The target is a polymerase beta nucleotidyltransferase domain-containing protein.

Target sequence: MIEEKDLQAIRAIARKYQVSRVLLFGSSLSASCDSRDIDLAVEGLADADYFAFYGDLMRSLSKPVDVVDLSRASKFVEMIEREGIRLDA

Starting antibody Fv, with heavy (HC) and light (LC) chains each numbered sequentially: VH: EVQLVQSGAEVKKPGSSVKVSCKASGYTFTDYFMHWVRQAPGQGLEWIGEIAPDTDVTKYNQKFKDRATLTVDKSTSTAYMELSSLRSEDTAVYYCAREAGYRGSIGLDVWGQGTLVTVSS VL: DIQMTQSPSSVSASVGDRVTITCKASQSINDNLAWYQQKPGKSPKLLIYKVGNLESGVPSRFSDSGSGTDFTLTISSLQPEDFATYFCQQALTLPLTFGGGTKVEIK

Structure prediction before any mutation:
Amino acid sequence: MIEEKDLQAIRAIARKYQVSRVLLFGSSLSASCDSRDIDLAVEGLADADYFAFYGDLMRSLSKPVDVVDLSRASKFVEMIEREGIRLDA
Amino acid sequence: EVQLVQSGAEVKKPGSSVKVSCKASGYTFTDYFMHWVRQAPGQGLEWIGEIAPDTDVTKYNQKFKDRATLTVDKSTSTAYMELSSLRSEDTAVYYCAREAGYRGSIGLDVWGQGTLVTVSS
Amino acid sequence: DIQMTQSPSSVSASVGDRVTITCKASQSINDNLAWYQQKPGKSPKLLIYKVGNLESGVPSRFSDSGSGTDFTLTISSLQPEDFATYFCQQALTLPLTFGGGTKVEIK
């Protein structure tokens, strides 16, 4: 289960970088599981901004974060699209 | 107008603690990292640490890790820096500074007026 | 930690002079450099961030250049209000580190 303060930080950082979509996926969705990592999938992030975006997340979040690029076609991305929870507003 | 207003000057004895406040106004407090930087008389600038106001996540200069504590009160848009076990070499002007919202670069675009902390026996 | 070495430590100049200040990083910071102006008794003021980006309200006589480890701040025609101390800062990683400062004084 992801904490609300981490969710708000993710939304703020997504707005800063003008990300078109951000989704939470993986064990971070489970209410009964204390996930070690926060799993995010993003769309609309410029390649040049990736390290800066990642860096801002690492400076703001209470747990390590993994970031997946939704613009790539794969079965993993298809699962994220189907099962992930959209965070961006 | 974006403003950072700090608490007044302090005179402290060695071994004591000081807590400096920094009240923010004119912007969304939780959207920007807050930094603390000090400047000893006639000296350069030394970074103490930062805090993410929405999550309370802190990062410290290793030099201060065991003595500095950064906190925020989101309800009053106020950041705090506490420095313990004060020594005479901690005499400095202490600044809060907001990180600009620029992508990929850590620039400090708004600074408080500074708080002089004097540590003397 | 990334060490920032700034030179000269002071400069004496007249109004209208071109002033250059250099800053060297101990390892590459690409273009992640910031410059600050500080007048006596005042807090630092951000002038330029991420090489080439002037902060709003900063006069165009201020410019900077560089990439990697070597950087320069230039004041093309010094004005009376420019007599101050200038600091560079590497803006890439924590801990943030600053150059030792360059005091620009009237000749």

All structures and effects on binding described here are computed, not measured, and may be mistaken.

Step 1 makes HC V57N in CDR-H2, where the valine rests against target S60 and L61. Predicted affinity decreases sharply, and the starting design remains the parent, the best design so far. The variant has no reliable bound pose, but a polar amide probably suits this packing site poorly.

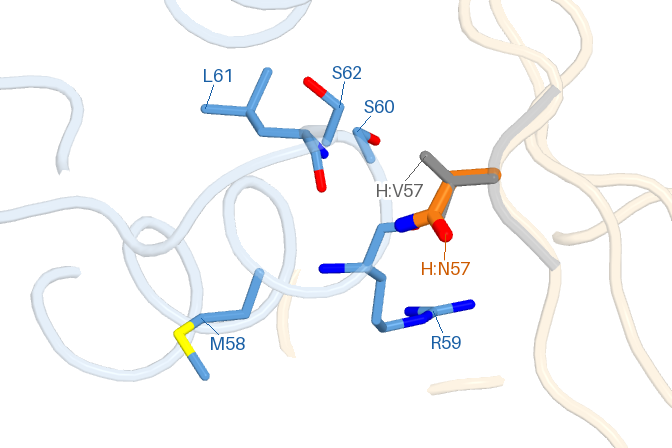
HC V57N overlaid on the parent pose near target S60 and L61, with the old side chain gray, the new one orange and target residues blue. These views use one predicted model apiece and draw its polar contacts as dashes; the discussion ignores those that don't recur across predictions.

Step 2 tries HC R103P in CDR-H3. The arginine forms a salt bridge with target D49, lies against Y17, and hydrogen-bonds to Q18 and the K16 backbone. The variant comes out far behind in the prediction and is dropped. Its placement is uncertain. Proline cannot make those polar contacts, and in this parent nothing appears to compensate.

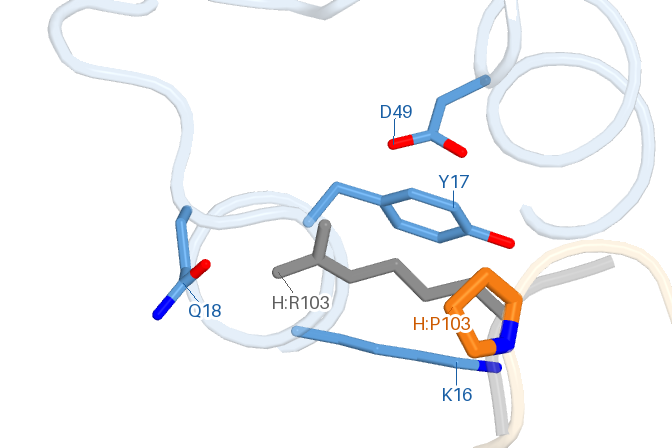
HC R103P overlaid on the parent pose, with target K16, Y17, Q18 and D49.

Step 3 combines HC F33Q and HC D54W. The CDR-H1 phenylalanine sits against target R59 and S60, and the CDR-H2 aspartate against target A9. The pair is expected to reduce affinity greatly and is not kept. No dependable pose emerges. Losing the aromatic ring, adding a bulky indole, or both could be responsible.

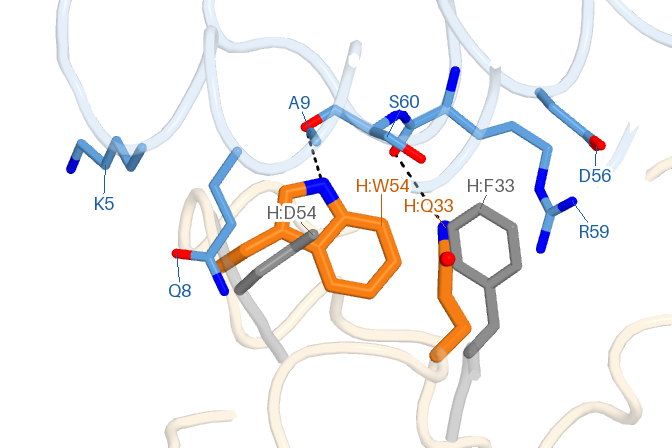
HC F33Q and D54W, with target Q8, A9, R59 and S60.

Step 4 pairs HC R103P with HC L108F, also in CDR-H3. The arginine engages target K16 to Q18 and D49, while the leucine has no consistent target contact. This variant badly underperforms in silico, so the parent stays. The binding geometry is unresolved, but the phenylalanine evidently does not make up for the missing arginine.

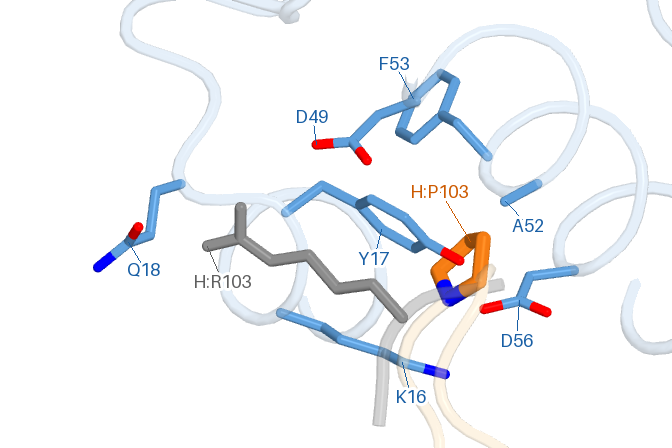
HC R103P overlaid on the parent pose near target Y17, D49 and A52.

Step 5 makes HC E99T and HC I106L in CDR-H3. Both original residues meet target R59, the isoleucine by packing and the glutamate through a salt bridge, although the glutamate also lies near the like-charged target D56. Predicted affinity decreases steeply, and neither substitution is kept. The complex cannot be modelled reliably. Losing the salt bridge may cost more than relieving the repulsion gains.

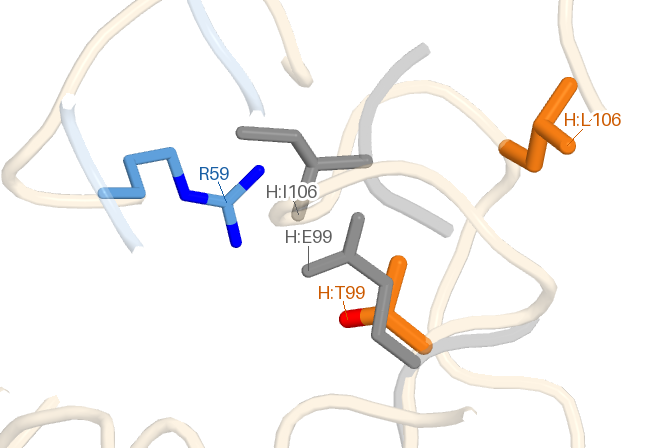
HC E99T and I106L overlaid on the parent pose beside target R59.

Step 6 tests HC T55S in CDR-H2. The threonine touches target K5 and S60 and hydrogen-bonds to the S60 backbone. Serine comes out behind in the prediction and is set aside. Its pose is uncertain, but since it retains a hydroxyl, the threonine methyl probably helps with packing or orientation.

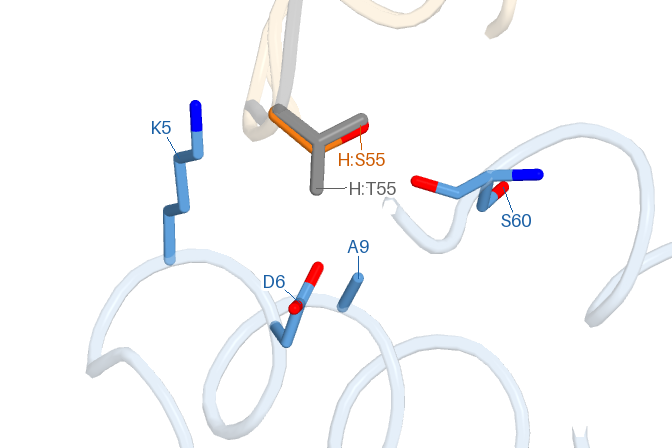
HC T55S overlaid on the parent pose near target K5 and S60.

Step 7 introduces HC G104L, at a CDR-H3 glycine that only grazes target Y17 and A52. The substitution is expected to reduce affinity substantially, leaving the parent unchanged. No clear binding mode is found. Leucine may crowd the target, or the loop may need glycine's backbone freedom.

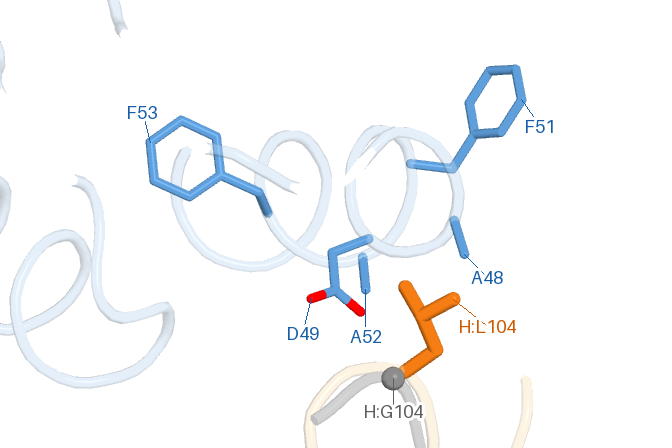
HC G104L overlaid on the parent pose near target D49 and A52.

Step 8 joins HC Y102E with LC D31N. The CDR-H3 tyrosine just brushes target K16, and the CDR-L1 aspartate makes no lasting target contact. The variant outperforms the parent in silico and takes its place. The new residues are no more engaged than the old, and the salt bridge from HC D31 to target R15 disappears, so the contacts do not explain the gain.

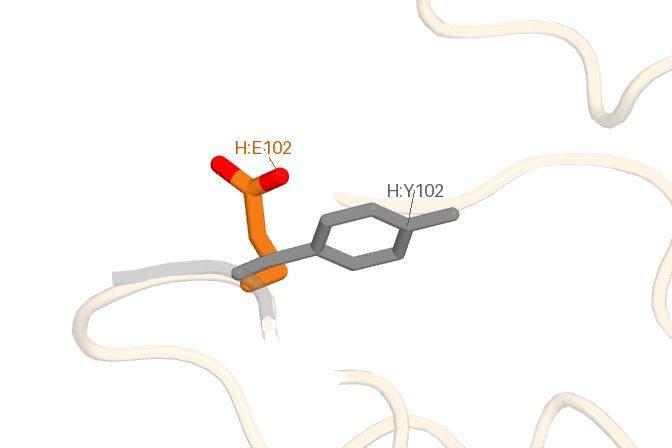
HC Y102E, with no target residue close enough to be drawn.

Step 9 makes HC E99D, shortening the side chain that pairs with target R59. Predicted affinity decreases greatly, and glutamate stays. There is no trustworthy pose to inspect. Because the charge is preserved, reach is the likely issue: aspartate is one methylene shorter and may fall short of the arginine.

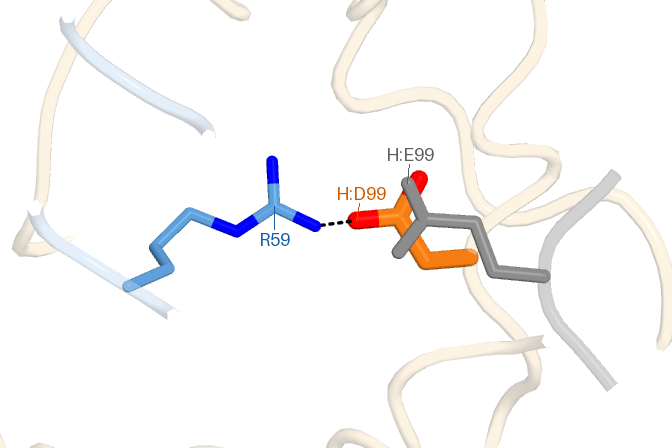
HC E99D beside target R59.

Step 10 combines HC G101N and HC R103P in CDR-H3. The glycine hardly meets target K16, while the arginine still holds target K16 to Q18 and D49. The pair comes out ahead in the prediction and is carried forward. HC N101 now lies against target K16, and HC P103 against target K16 and Y17. HC E99 gains a salt bridge to target K16, the HC G104 backbone hydrogen-bonds to target Y17, and HC D31 regains target R15.

The loop seems to settle into an arrangement that repays the loss of the arginine. Since proline fares poorly in steps 2 and 4, its value probably depends on HC N101, the step 8 substitutions, or both.

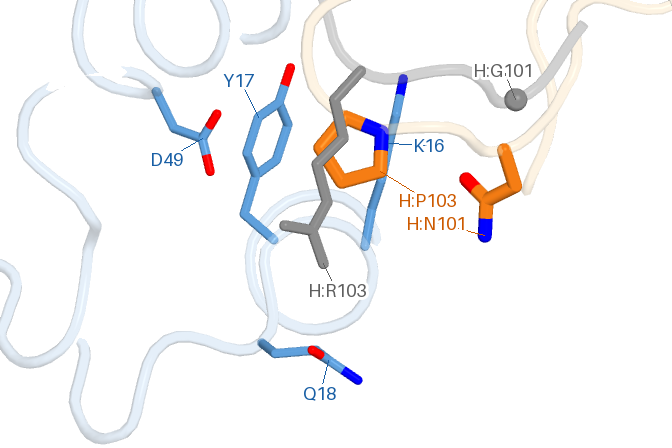
HC G101N and R103P, with target K16, Y17, Q18 and D49.

Step 11 makes HC A52Y and HC V57L in CDR-H2. The alanine contacts target S60, and the valine target R59, S60 and L61. The variant underperforms in silico by a wide margin and is discarded. Its docking is uncertain. Both substitutions add bulk around target S60, where there may be little room.

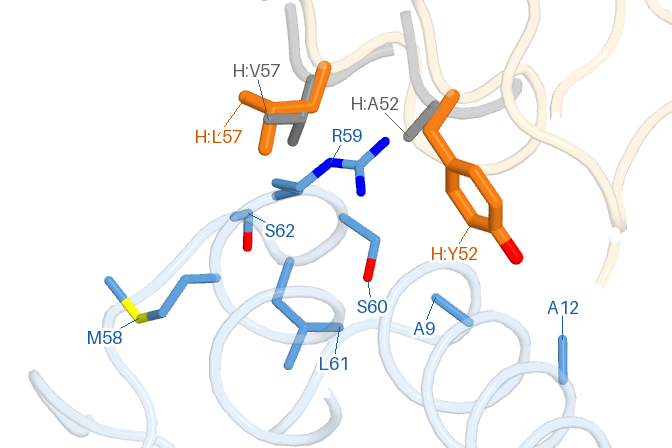
HC A52Y and V57L, with target R59, S60 and L61.

Step 12 couples HC F33Q with HC P103V. The phenylalanine leans on target R59 and S60, and the proline on target K16 and Y17. A large decrease in predicted affinity follows, and the parent stands. No pose is well supported. HC F33Q is shared with step 3, which casts suspicion on losing the ring, though losing proline's rigidity could also matter.

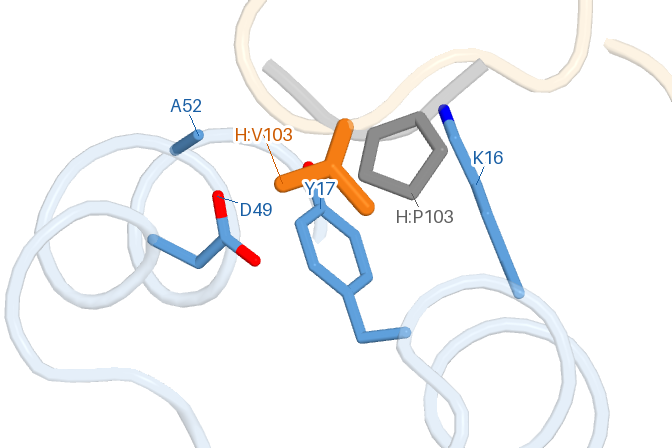
HC P103V overlaid on the parent pose near target K16 and Y17.

Step 13 tries HC D54V, replacing the aspartate that touches target A9. This is expected to enhance affinity, and the variant becomes the parent. Valine contacts both Q8 and A9 on the target helix, and HC T30 gains a hydrogen bond to target Q8. A compact nonpolar group probably suits this patch better than a carboxylate with no charged partner. The tryptophan of step 3 may be too large, but it is not tested alone.

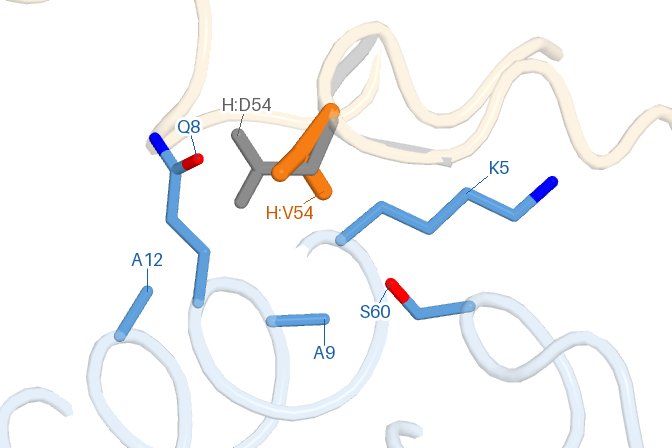
HC D54V, with target K5, Q8, A9 and A12.

Step 14 makes HC G104E, at the glycine whose backbone bonds to target Y17. The variant falls far behind in the prediction, so glycine is retained. Glutamate presses against target D49 and A52 and hydrogen-bonds to the D49 backbone, but the Y17 bond is gone and two negative charges now sit close together. Repulsion probably adds to the poor tolerance for large side chains suggested by step 7.

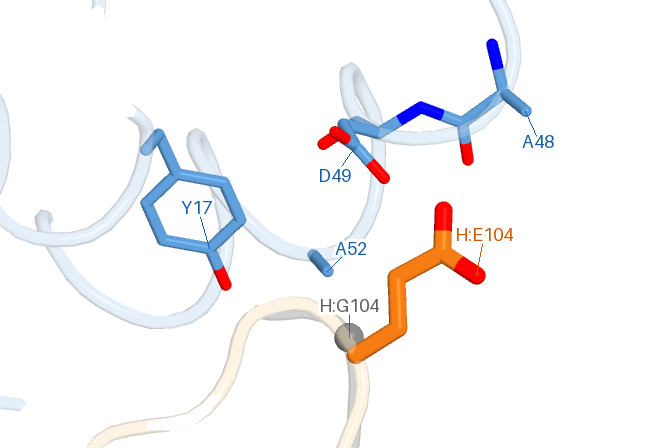
HC G104E, with target Y17, D49 and A52.

Step 15 tests HC I106L alone, where isoleucine lies against target R59. Predicted affinity is essentially unchanged, and the parent keeps isoleucine. Leucine makes the same contact, so either aliphatic shape seems adequate. This points to HC E99T as the main liability in step 5, although that step has a different parent.

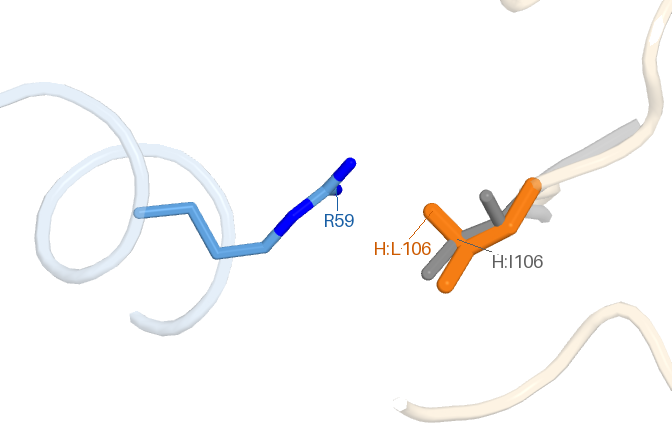
HC I106L beside target R59.

Step 16 combines HC P103R and HC G104S. The proline touches target K16 and Y17, and the glycine backbone bonds to target Y17. The pair underperforms in silico and is not adopted. Arginine recovers its links to target Q18 and D49, while serine keeps the backbone bond and adds a hydrogen bond to target D49. However, three pairings are lost: HC T30 with target Q8, HC D31 with target R15, and HC E99 with target K16. The local gains apparently come at the expense of the wider fit.

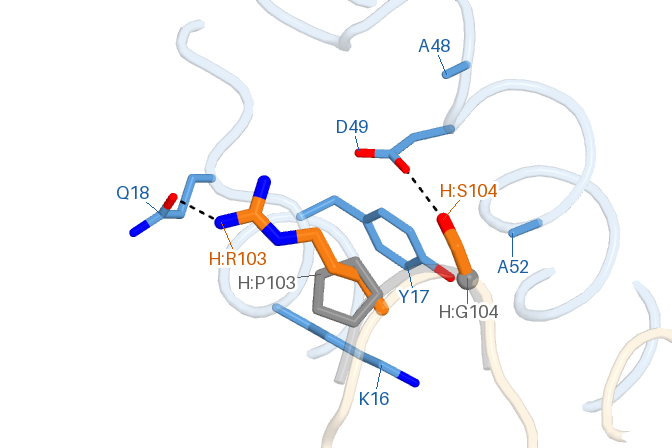
HC P103R and G104S, with target K16, Y17, Q18 and D49.

The best design is the one from step 13, carrying HC D54V, G101N, Y102E and R103P together with LC D31N. It comes out far ahead of the start in the prediction, and its interface is modelled with confidence.

Final sequence: VH: EVQLVQSGAEVKKPGSSVKVSCKASGYTFTDYFMHWVRQAPGQGLEWIGEIAPVTDVTKYNQKFKDRATLTVDKSTSTAYMELSSLRSEDTAVYYCAREANEPGSIGLDVWGQGTLVTVSS VL: DIQMTQSPSSVSASVGDRVTITCKASQSINNNLAWYQQKPGKSPKLLIYKVGNLESGVPSRFSDSGSGTDFTLTISSLQPEDFATYFCQQALTLPLTFGGGTKVEIK

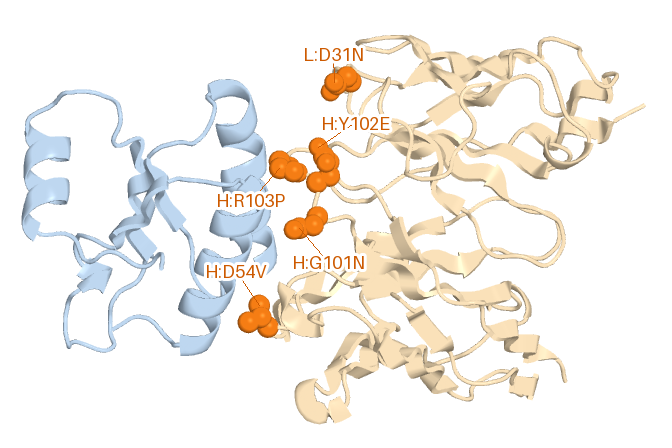
The final complex, with the target pale blue, the binder pale orange and side chains that differ from the start as orange spheres.

Against this target, the predictions favor a binder that surrounds target R59 with both charge and packing. HC E50 and E99 supply salt bridges, while aromatic HC F33 and aliphatic HC I106 and LC L94 supply nonpolar surface, with leucine about equally good at HC 106. Around target S60 they favor the compact HC A52, T55 and V57. At target Q8 and A9 they favor a small hydrophobic residue, HC V54, supported by the HC T30 hydrogen bond and the HC D31 salt bridge to target R15. Target K16 and Y17 are best served by HC N101, P103 and G104 together, in a design that also carries HC E102 and LC N31.

The predictions argue against shortening HC E99, trimming HC T55, making HC V57 polar, or placing a large or acidic side chain at HC 104. Paired substitutions suggest also avoiding loss of the HC E99 charge or the HC F33 ring, and extra bulk near target S60. Proline at HC 103 is favored only in the company of the other retained substitutions, and new local contacts are not favored when they cost others across the interface.